The target is an LCCL domain-containing protein from the fish Hucho hucho, and the sequence used here may be just one domain of it.

Target: QIIVYVCVCVVTHYPPTTPSVVPAIECDVRAGKINLPEFIAKCPSDCKQTKSQIYGTGVFASISSICNAAIHSGVITNSGGKVIVRKMAGQNIYRGSNSHGLRSLSLPKWRESFVVSVGKPKKGVIYPSTLDYIPSRPTYSKTGEVEFFF

Starting design, a helical minibinder of 79 residues: NSELREQMEEIAEQAVNGDARRRILRLIRSGNYDELEAYLRRQAGEARRRAGSEEERRLLLQFRALRRILRVARESASQ

A model of the two together, with the target as the first chain:
């Protein structure tokens, strides 16, 4: 029993707790695509140029991109950097604004919010693994029906 | 771009009700973006004229958000 447990644990599921090299996320990664209540993300340079959509000010709907929300909040610049993302309950209104050279949009109700900060993460706050990402939606045919590819 | 399509789908699914939701999702998923833009413009206009309640005002903001994402998606495709 113990031997089987150790073999399973070693092979597949345990990223390093403090990786020495962490790849940046893509500029368009949304907070809602990562299934963790709080996590660390490394934002690459030049996310402002992508114009990835953000909704809200200070508190953002989770459909918003992480890195442009971080720039809009002023917690990083367009040079990128490490941010801490914390999920929060959804709000009935998110008001857009212009901040730090980015325009965020208004959005009424959304099911989940997040905020972005910098500094030392709390114990146990980690970088997401690939298992923490919510899968992309299925591809659709010209008639709008779901296509499955196996 | 599939990311912008997914954003439109999520907004429509969460924030639009009834026949409008079904029609918007069908148009997004089939890629009928000319028809989708015309439909969203009409729905936003109707919501603006009827904006006597907080719910109707919320619908207006939802249709405006969808129209903005659609315009970005069409501009990206034309490049």
């Amino acid at each position: 029993q113990i031997i089987v447990y150790v073999c399973v644990c070693v092979v597949t599921h345990y990223p390093p707790t403090t990786p020495s090299v962490v790849p940046a996320i893509e500029c368009d990664v949304r907070a809602g695509k990562i299934n963790l209540p709080e996590f660390i993300a490394k934002c690459p340079s030049d996310c402002k140029q992508t114009k990835s959509q953000i909704y809200g000010t200070g508190v953002f709907a989770s459909i918003s991109s992480i890195c442009n929300a971080a720039i809009h909040s002023g917690v990083i610049t367009n040079s990128g950097g490490k941010v801490i993302v914390r999920k929060m309950a959804g709000q009935n209104i998110y008001r857009g604004s212009n901040s730090h050279g980015l325009r965020s949009l208004s959005l009424p109700k959304w099911r989940e919010s997040f905020v972005v900060s910098v500094g030392k993460p709390k114990k146990g706050v980690i970088y997401p693994s690939t298992l923490d990402y919510i899968p992309s939606r299925p591809t659709y045919s010209k008639t709008g029906e779901v296509e499955f590819f196996f | 771009n599939s990311e912008l399509r997914e954003q439109m789908e999520e907004i429509a699914e969460q924030a639009v009700n009834g026949d409008a939701r079904r029609r918007i999702l069908r148009l997004i998923r089939s890629g009928n973006y000319d028809e989708l833009e015309a439909y969203l413009r009409r729905q936003a206009g109707e919501a603006r004229r009827r904006a006597g309640s907080e719910e109707e005002r919320r619908l207006l903001l939802q249709f405006r958000a969808l129209r903005r994402i659609l315009r970005v998606a069409r501009e990206s495709a034309s490049q």

The target's site is mostly loops. It offers positive charges (R30, K33, R111, R137) alongside nonpolar surfaces (I63, L105, L107, P108, W110). The binder meets it mainly with helices 1 and 4. Each candidate swaps binder residues and is compared with the baseline, the best design so far. All structures and binding effects here are computed, not measured.

## R58Q and I69K

On helix 4, R58 rests against the target's P108, and I69 only grazes its Y55. What do R58Q and I69K do to binding?

They are predicted to impair it severely, and the baseline stays. The candidate has no reliable pose, so contacts cannot tell us which swap matters.

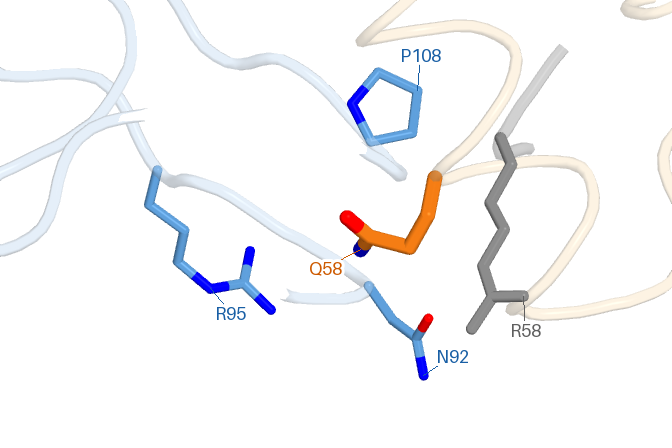
R58Q, laid onto the baseline's pose near target N92, R95 and P108, with the old side chain gray, the new one orange and target residues blue. Only one of the repeated predictions is pictured each time, with dashes for its possible hydrogen bonds; the description keeps to bonds found in a majority of the models.

## Q7N and E9Y

On helix 1, Q7 lies against the target's R30 and I63, while E9 forms a salt bridge with its R137. Should we worry about Q7N with E9Y?

Yes, predicted binding is far worse. No dependable pose emerges. Asparagine may fall short of glutamine's partners, and tyrosine lacks the charge for a salt bridge, so either could contribute.

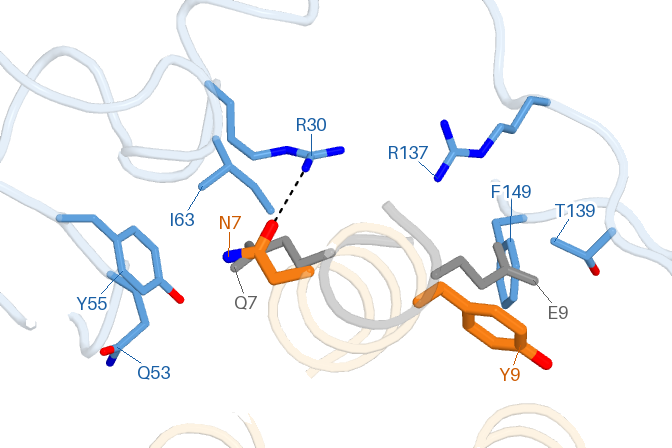
Q7N and E9Y, with target residues including R30, I63 and R137.

## E9L and R29Y

E9 pairs with the target's R137. R29, on helix 2, touches the target's Y140 and brings its own positive charge close to R137. What affinity change is expected from E9L with R29Y?

A predicted decrease. L9 still touches R137 but cannot bridge to it, Y29 lies against the target's V146, and binder I11 loses target W110. The missing bridge may outweigh any relief from repulsion.

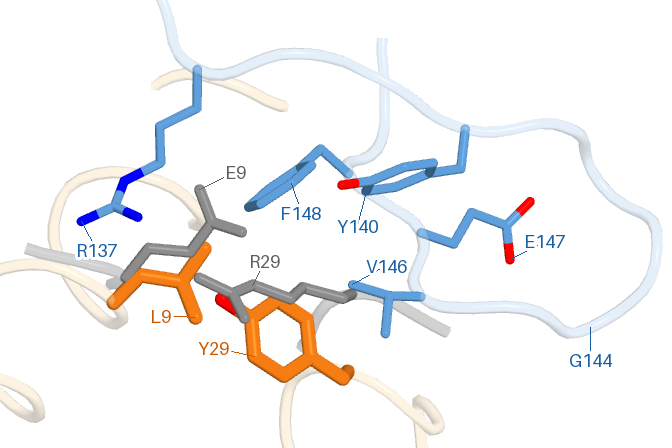
E9L and R29Y, with target residues including R137, Y140 and V146.

## R5H and E10S

On helix 1, R5 leans on the target's Y140. E10 bridges the target's R30 and R111 and touches its W110. How does binding fare with R5H and E10S?

Far worse in the prediction, with no trustworthy pose. Serine is too short and too neutral to replace those bridges, though R5H could share the blame.

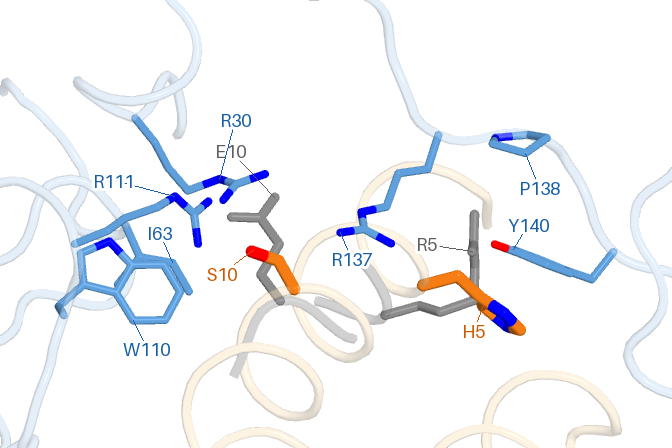
R5H and E10S, laid onto the baseline's pose near target R30, W110, R111 and Y140.

## E10S and I69L

Binder E10 links the target's R30 and R111, and binder I69 just brushes its Y55. Could E10S with I69L damage binding?

Yes, a steep drop is predicted, again without a reliable pose. E10S has now failed beside two different swaps, which points to the glutamate's importance without isolating it.

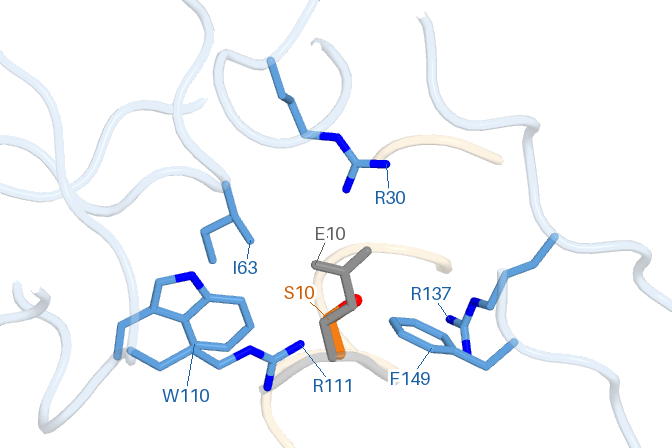
E10S, with target residues including R30, W110 and R111.

## E3Y

Near the start of helix 1, E3 touches the target's R30 and forms a salt bridge with it. Which way should E3Y move affinity?

Down, by the prediction. Y3 lies against the target's D28, R30 and S52 and hydrogen bonds to D28's backbone. Binder Q7 also gains a hydrogen bond to the backbone of target I63. These additions apparently do not repay the lost charge pair.

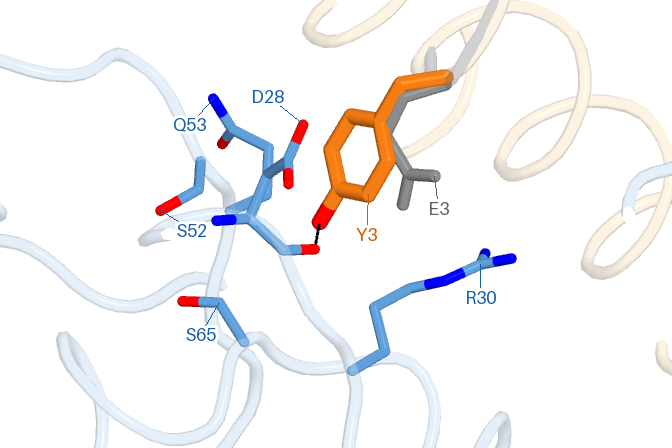
E3Y, with target residues including D28, R30 and S52.

## I11V and I69T

On helix 1, I11 nestles against the target's I63 and W110, while I69 on helix 4 skims its Y55. What do I11V and I69T mean for binding?

They are predicted to weaken it. V11 touches the target's L107 in place of I63 and W110, and T69 hydrogen bonds to Y55. Binder Q7 gains a backbone hydrogen bond to target I63, but binder E3 now crowds the target's like-charged D28. Valine may cover the nonpolar patch less well, although the swaps are not separated.

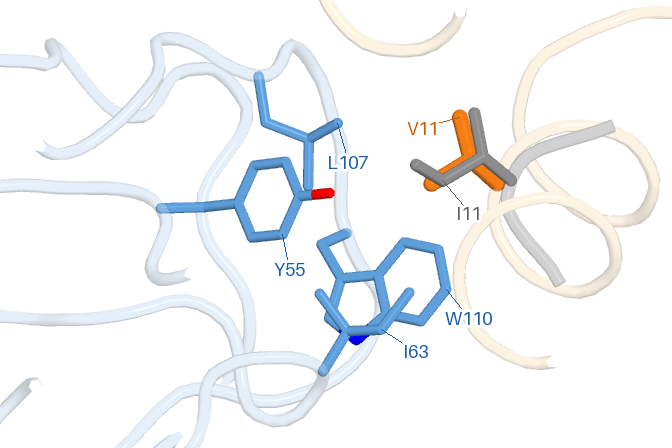
I11V, with target Y55, I63, L107 and W110.

## R42E

R42, on helix 3, has no lasting contact with the target. Is reversing its charge with R42E a concern?

No, predicted binding is about the same, and the baseline keeps R42. E42 makes no lasting contact either, so this position is probably too remote to matter.

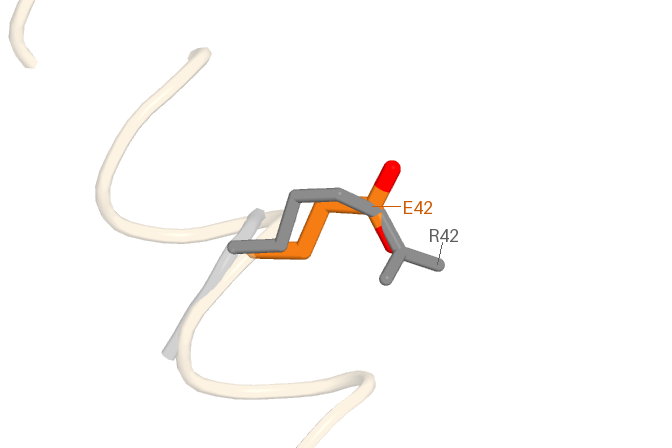
R42E, with no target residue close enough to be drawn.

## E9A

Binder E9 lies along the target's R137 and pairs with its charge. What is the expected effect of E9A on affinity?

A predicted decrease. A9 has no consistent partner. Binder E10 and I11 also lose the target's W110, and binder E6 loses its S136. This lone swap suggests that the glutamate helps seat helix 1, which fits the earlier results with leucine and tyrosine.

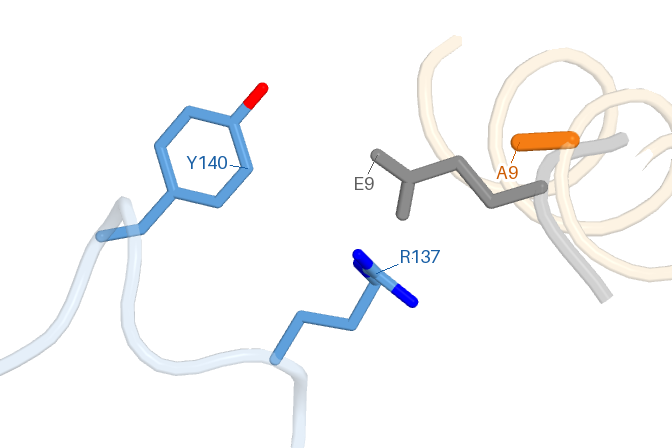
E9A, with target R137 and Y140.

## Q14M and I69L

On helix 1, Q14 touches the target's W110 and R111 and hydrogen bonds to R111. I69 has only glancing contact with the target's Y55. How does binding respond to Q14M with I69L?

It is predicted to improve, and both swaps enter the baseline. M14 gives up the hydrogen bond but lies across the target's K109, W110 and R111, while L69 meets its Q53. Flexible, nonpolar methionine plausibly suits the tryptophan ring and the carbon stems of lysine and arginine. Neither swap can claim the gain alone.

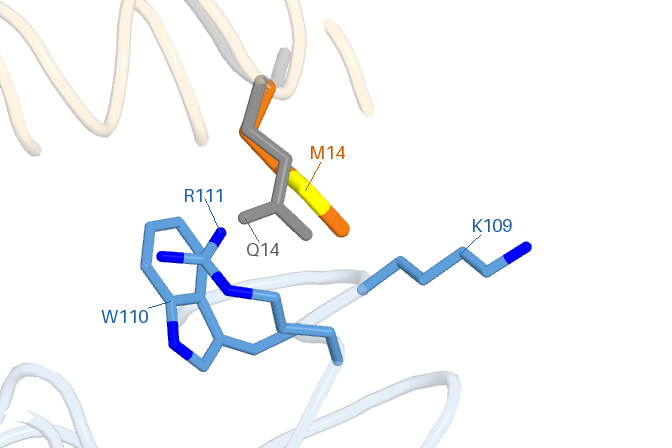
Q14M, with target K109, W110 and R111.

## Q7D and M14Q

Binder Q7 contacts the target's R30 and I63, and M14 covers its K109, W110 and R111. Is there reason to fear Q7D with M14Q?

Yes, modelled binding falls sharply and no reliable pose is found. Aspartate shortens position 7 and puts a charge beside nonpolar I63, while glutamine removes methionine's greasy surface. Both are possible causes.

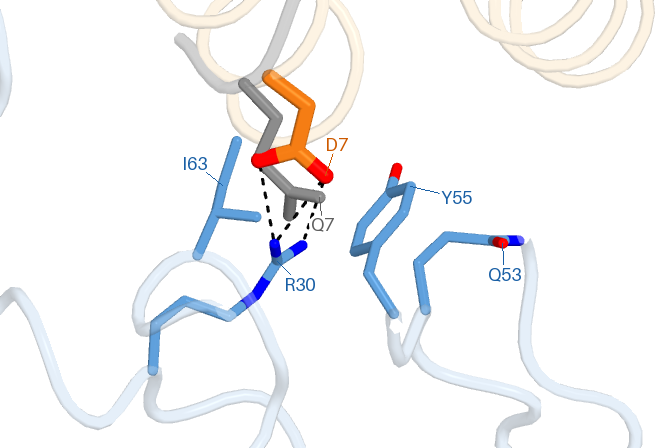
Q7D, with target R30, Q53, Y55 and I63.

## E10D and L61E

Binder E10 bridges the target's R30 and R111. L61, on helix 4, sits against its S106 and P108. What affinity change should E10D with L61E bring?

A large predicted decrease, with the pose left uncertain. Aspartate keeps the charge but may not reach both arginines, and glutamate at 61 may be costly to bury against proline.

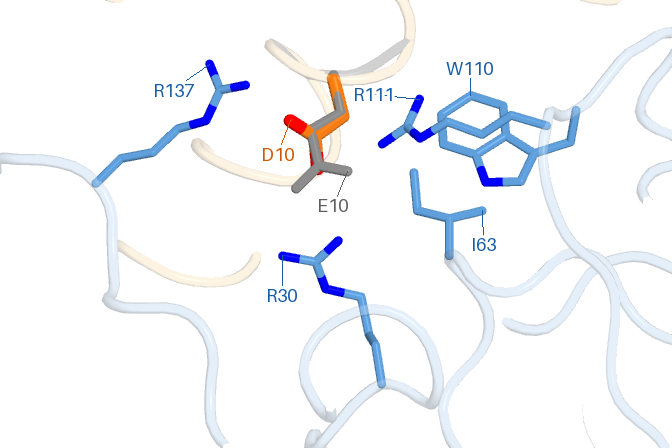
E10D, laid onto the baseline's pose near target R30, W110 and R111.

## Q62S

Q62, on helix 4, rests on the target's P108. What does Q62S do to binding?

It is predicted to improve it greatly, and S62 joins M14 and L69 in the baseline. Serine still touches P108, and binder I11 gains the target's L107. Some packing disappears: binder E6 from target S136, L61 from P108, and E9 from R137, though that salt bridge survives. A smaller side chain may let the binder settle better against the loop, but the contacts do not explain so large a gain.

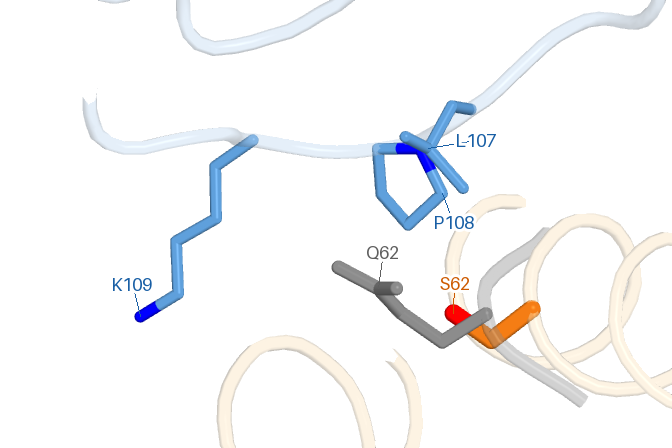
Q62S, with target L107, P108 and K109.

## R42E with S62 in place

Binder R42 still has no regular partner on the target. Might R42E cause trouble in this baseline?

No, it seems to leave predicted binding alone, and it is not carried forward. E42 again stays clear of the target, consistent with a position outside the interface.

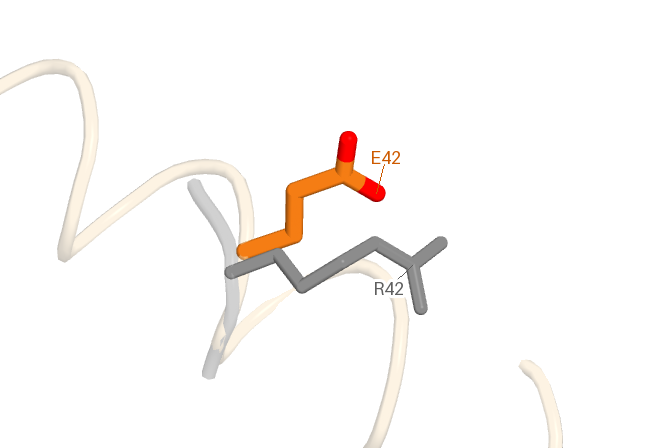
R42E, with no target residue near enough to appear.

## Q7D and M14Q with S62 in place

Binder Q7 still meets the target's R30 and I63, and M14 its K109, W110 and R111. What is expected of affinity with Q7D and M14Q now?

A large predicted decrease, this time with a pose to inspect. D7 bridges to R30 but leaves I63. Q14 touches W110 and hydrogen bonds to K109's backbone. Meanwhile binder E6 and E10 both lose their bridges to R30, and E6 stops packing against target R137. The aspartate may draw R30 away from its existing partners, though M14Q could also contribute.

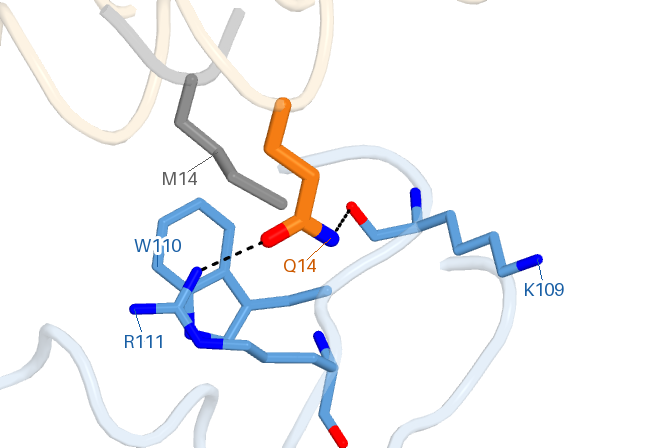
M14Q, with target K109, W110 and R111.

## E6D and I11F

On helix 1, E6 bridges the target's R30 and K33, touches its R137 and hydrogen bonds to that residue's backbone. I11 fits against the target's I63, L107 and W110. Where do E6D and I11F leave binding?

Far weaker in the prediction, with no dependable pose, so the baseline stands. Aspartate may be too short for this network, and phenylalanine too bulky for the patch.

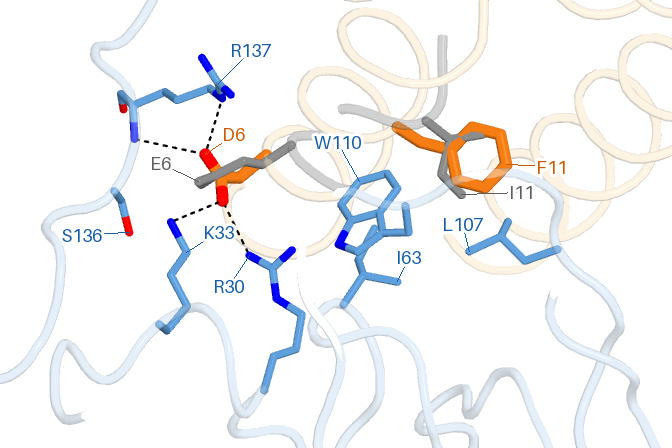
E6D and I11F, with target residues including R30, K33, I63, L107, W110 and R137.

## What this target wants

The best design carries Q14M, Q62S and I69L. Its predicted binding is far better than the starting design's, and its interface is modelled with confidence.

Final design: NSELREQMEEIAEMAVNGDARRRILRLIRSGNYDELEAYLRRQAGEARRRAGSEEERRLLLSFRALRRLLRVARESASQ

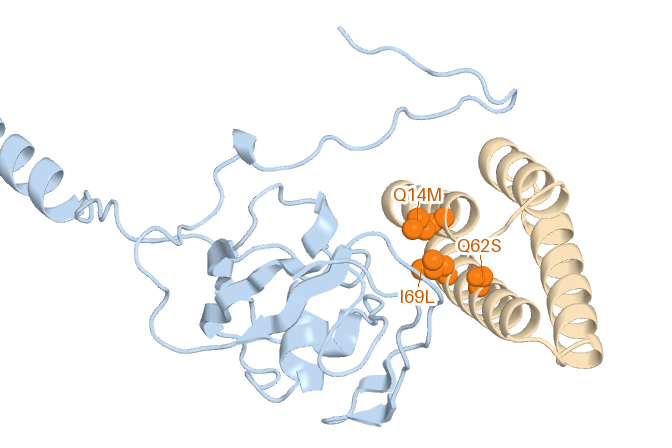
The final complex, with the target pale blue, the binder pale orange and side chains that differ from the start as orange spheres.

The predictions favor glutamates along binder helix 1, facing the target's positive charges: E3 for R30, E6 for R30 and K33, E10 for R30 and R111, and E9 and E13 for R137. Single swaps support E3 and E9. The evidence for E6 and E10 comes from paired swaps, and E13 is untested. Among these charges, the favored design keeps neutral Q7 beside the target's R30 and I63, medium-sized nonpolar I11 on its I63, L107 and W110, and flexible M14 across its K109 to R111.

On binder helix 4, the clearest predicted preference is a small serine at 62, against the target's P108. The best design also has R58 at the target's P108 and N92 backbone, L61 at its S106, R68 at its L105 and Q53, and L69 at its Q53. Binder position 42 appears indifferent to charge reversal.

The predictions argue against removing the tested interface glutamates, even in exchange for extra packing. With less certainty, since these swaps came in pairs, they also disfavor shortening the side chain at binder positions 6, 7 or 10, changing its size at 11, and adding charge at 7, 61 or 69.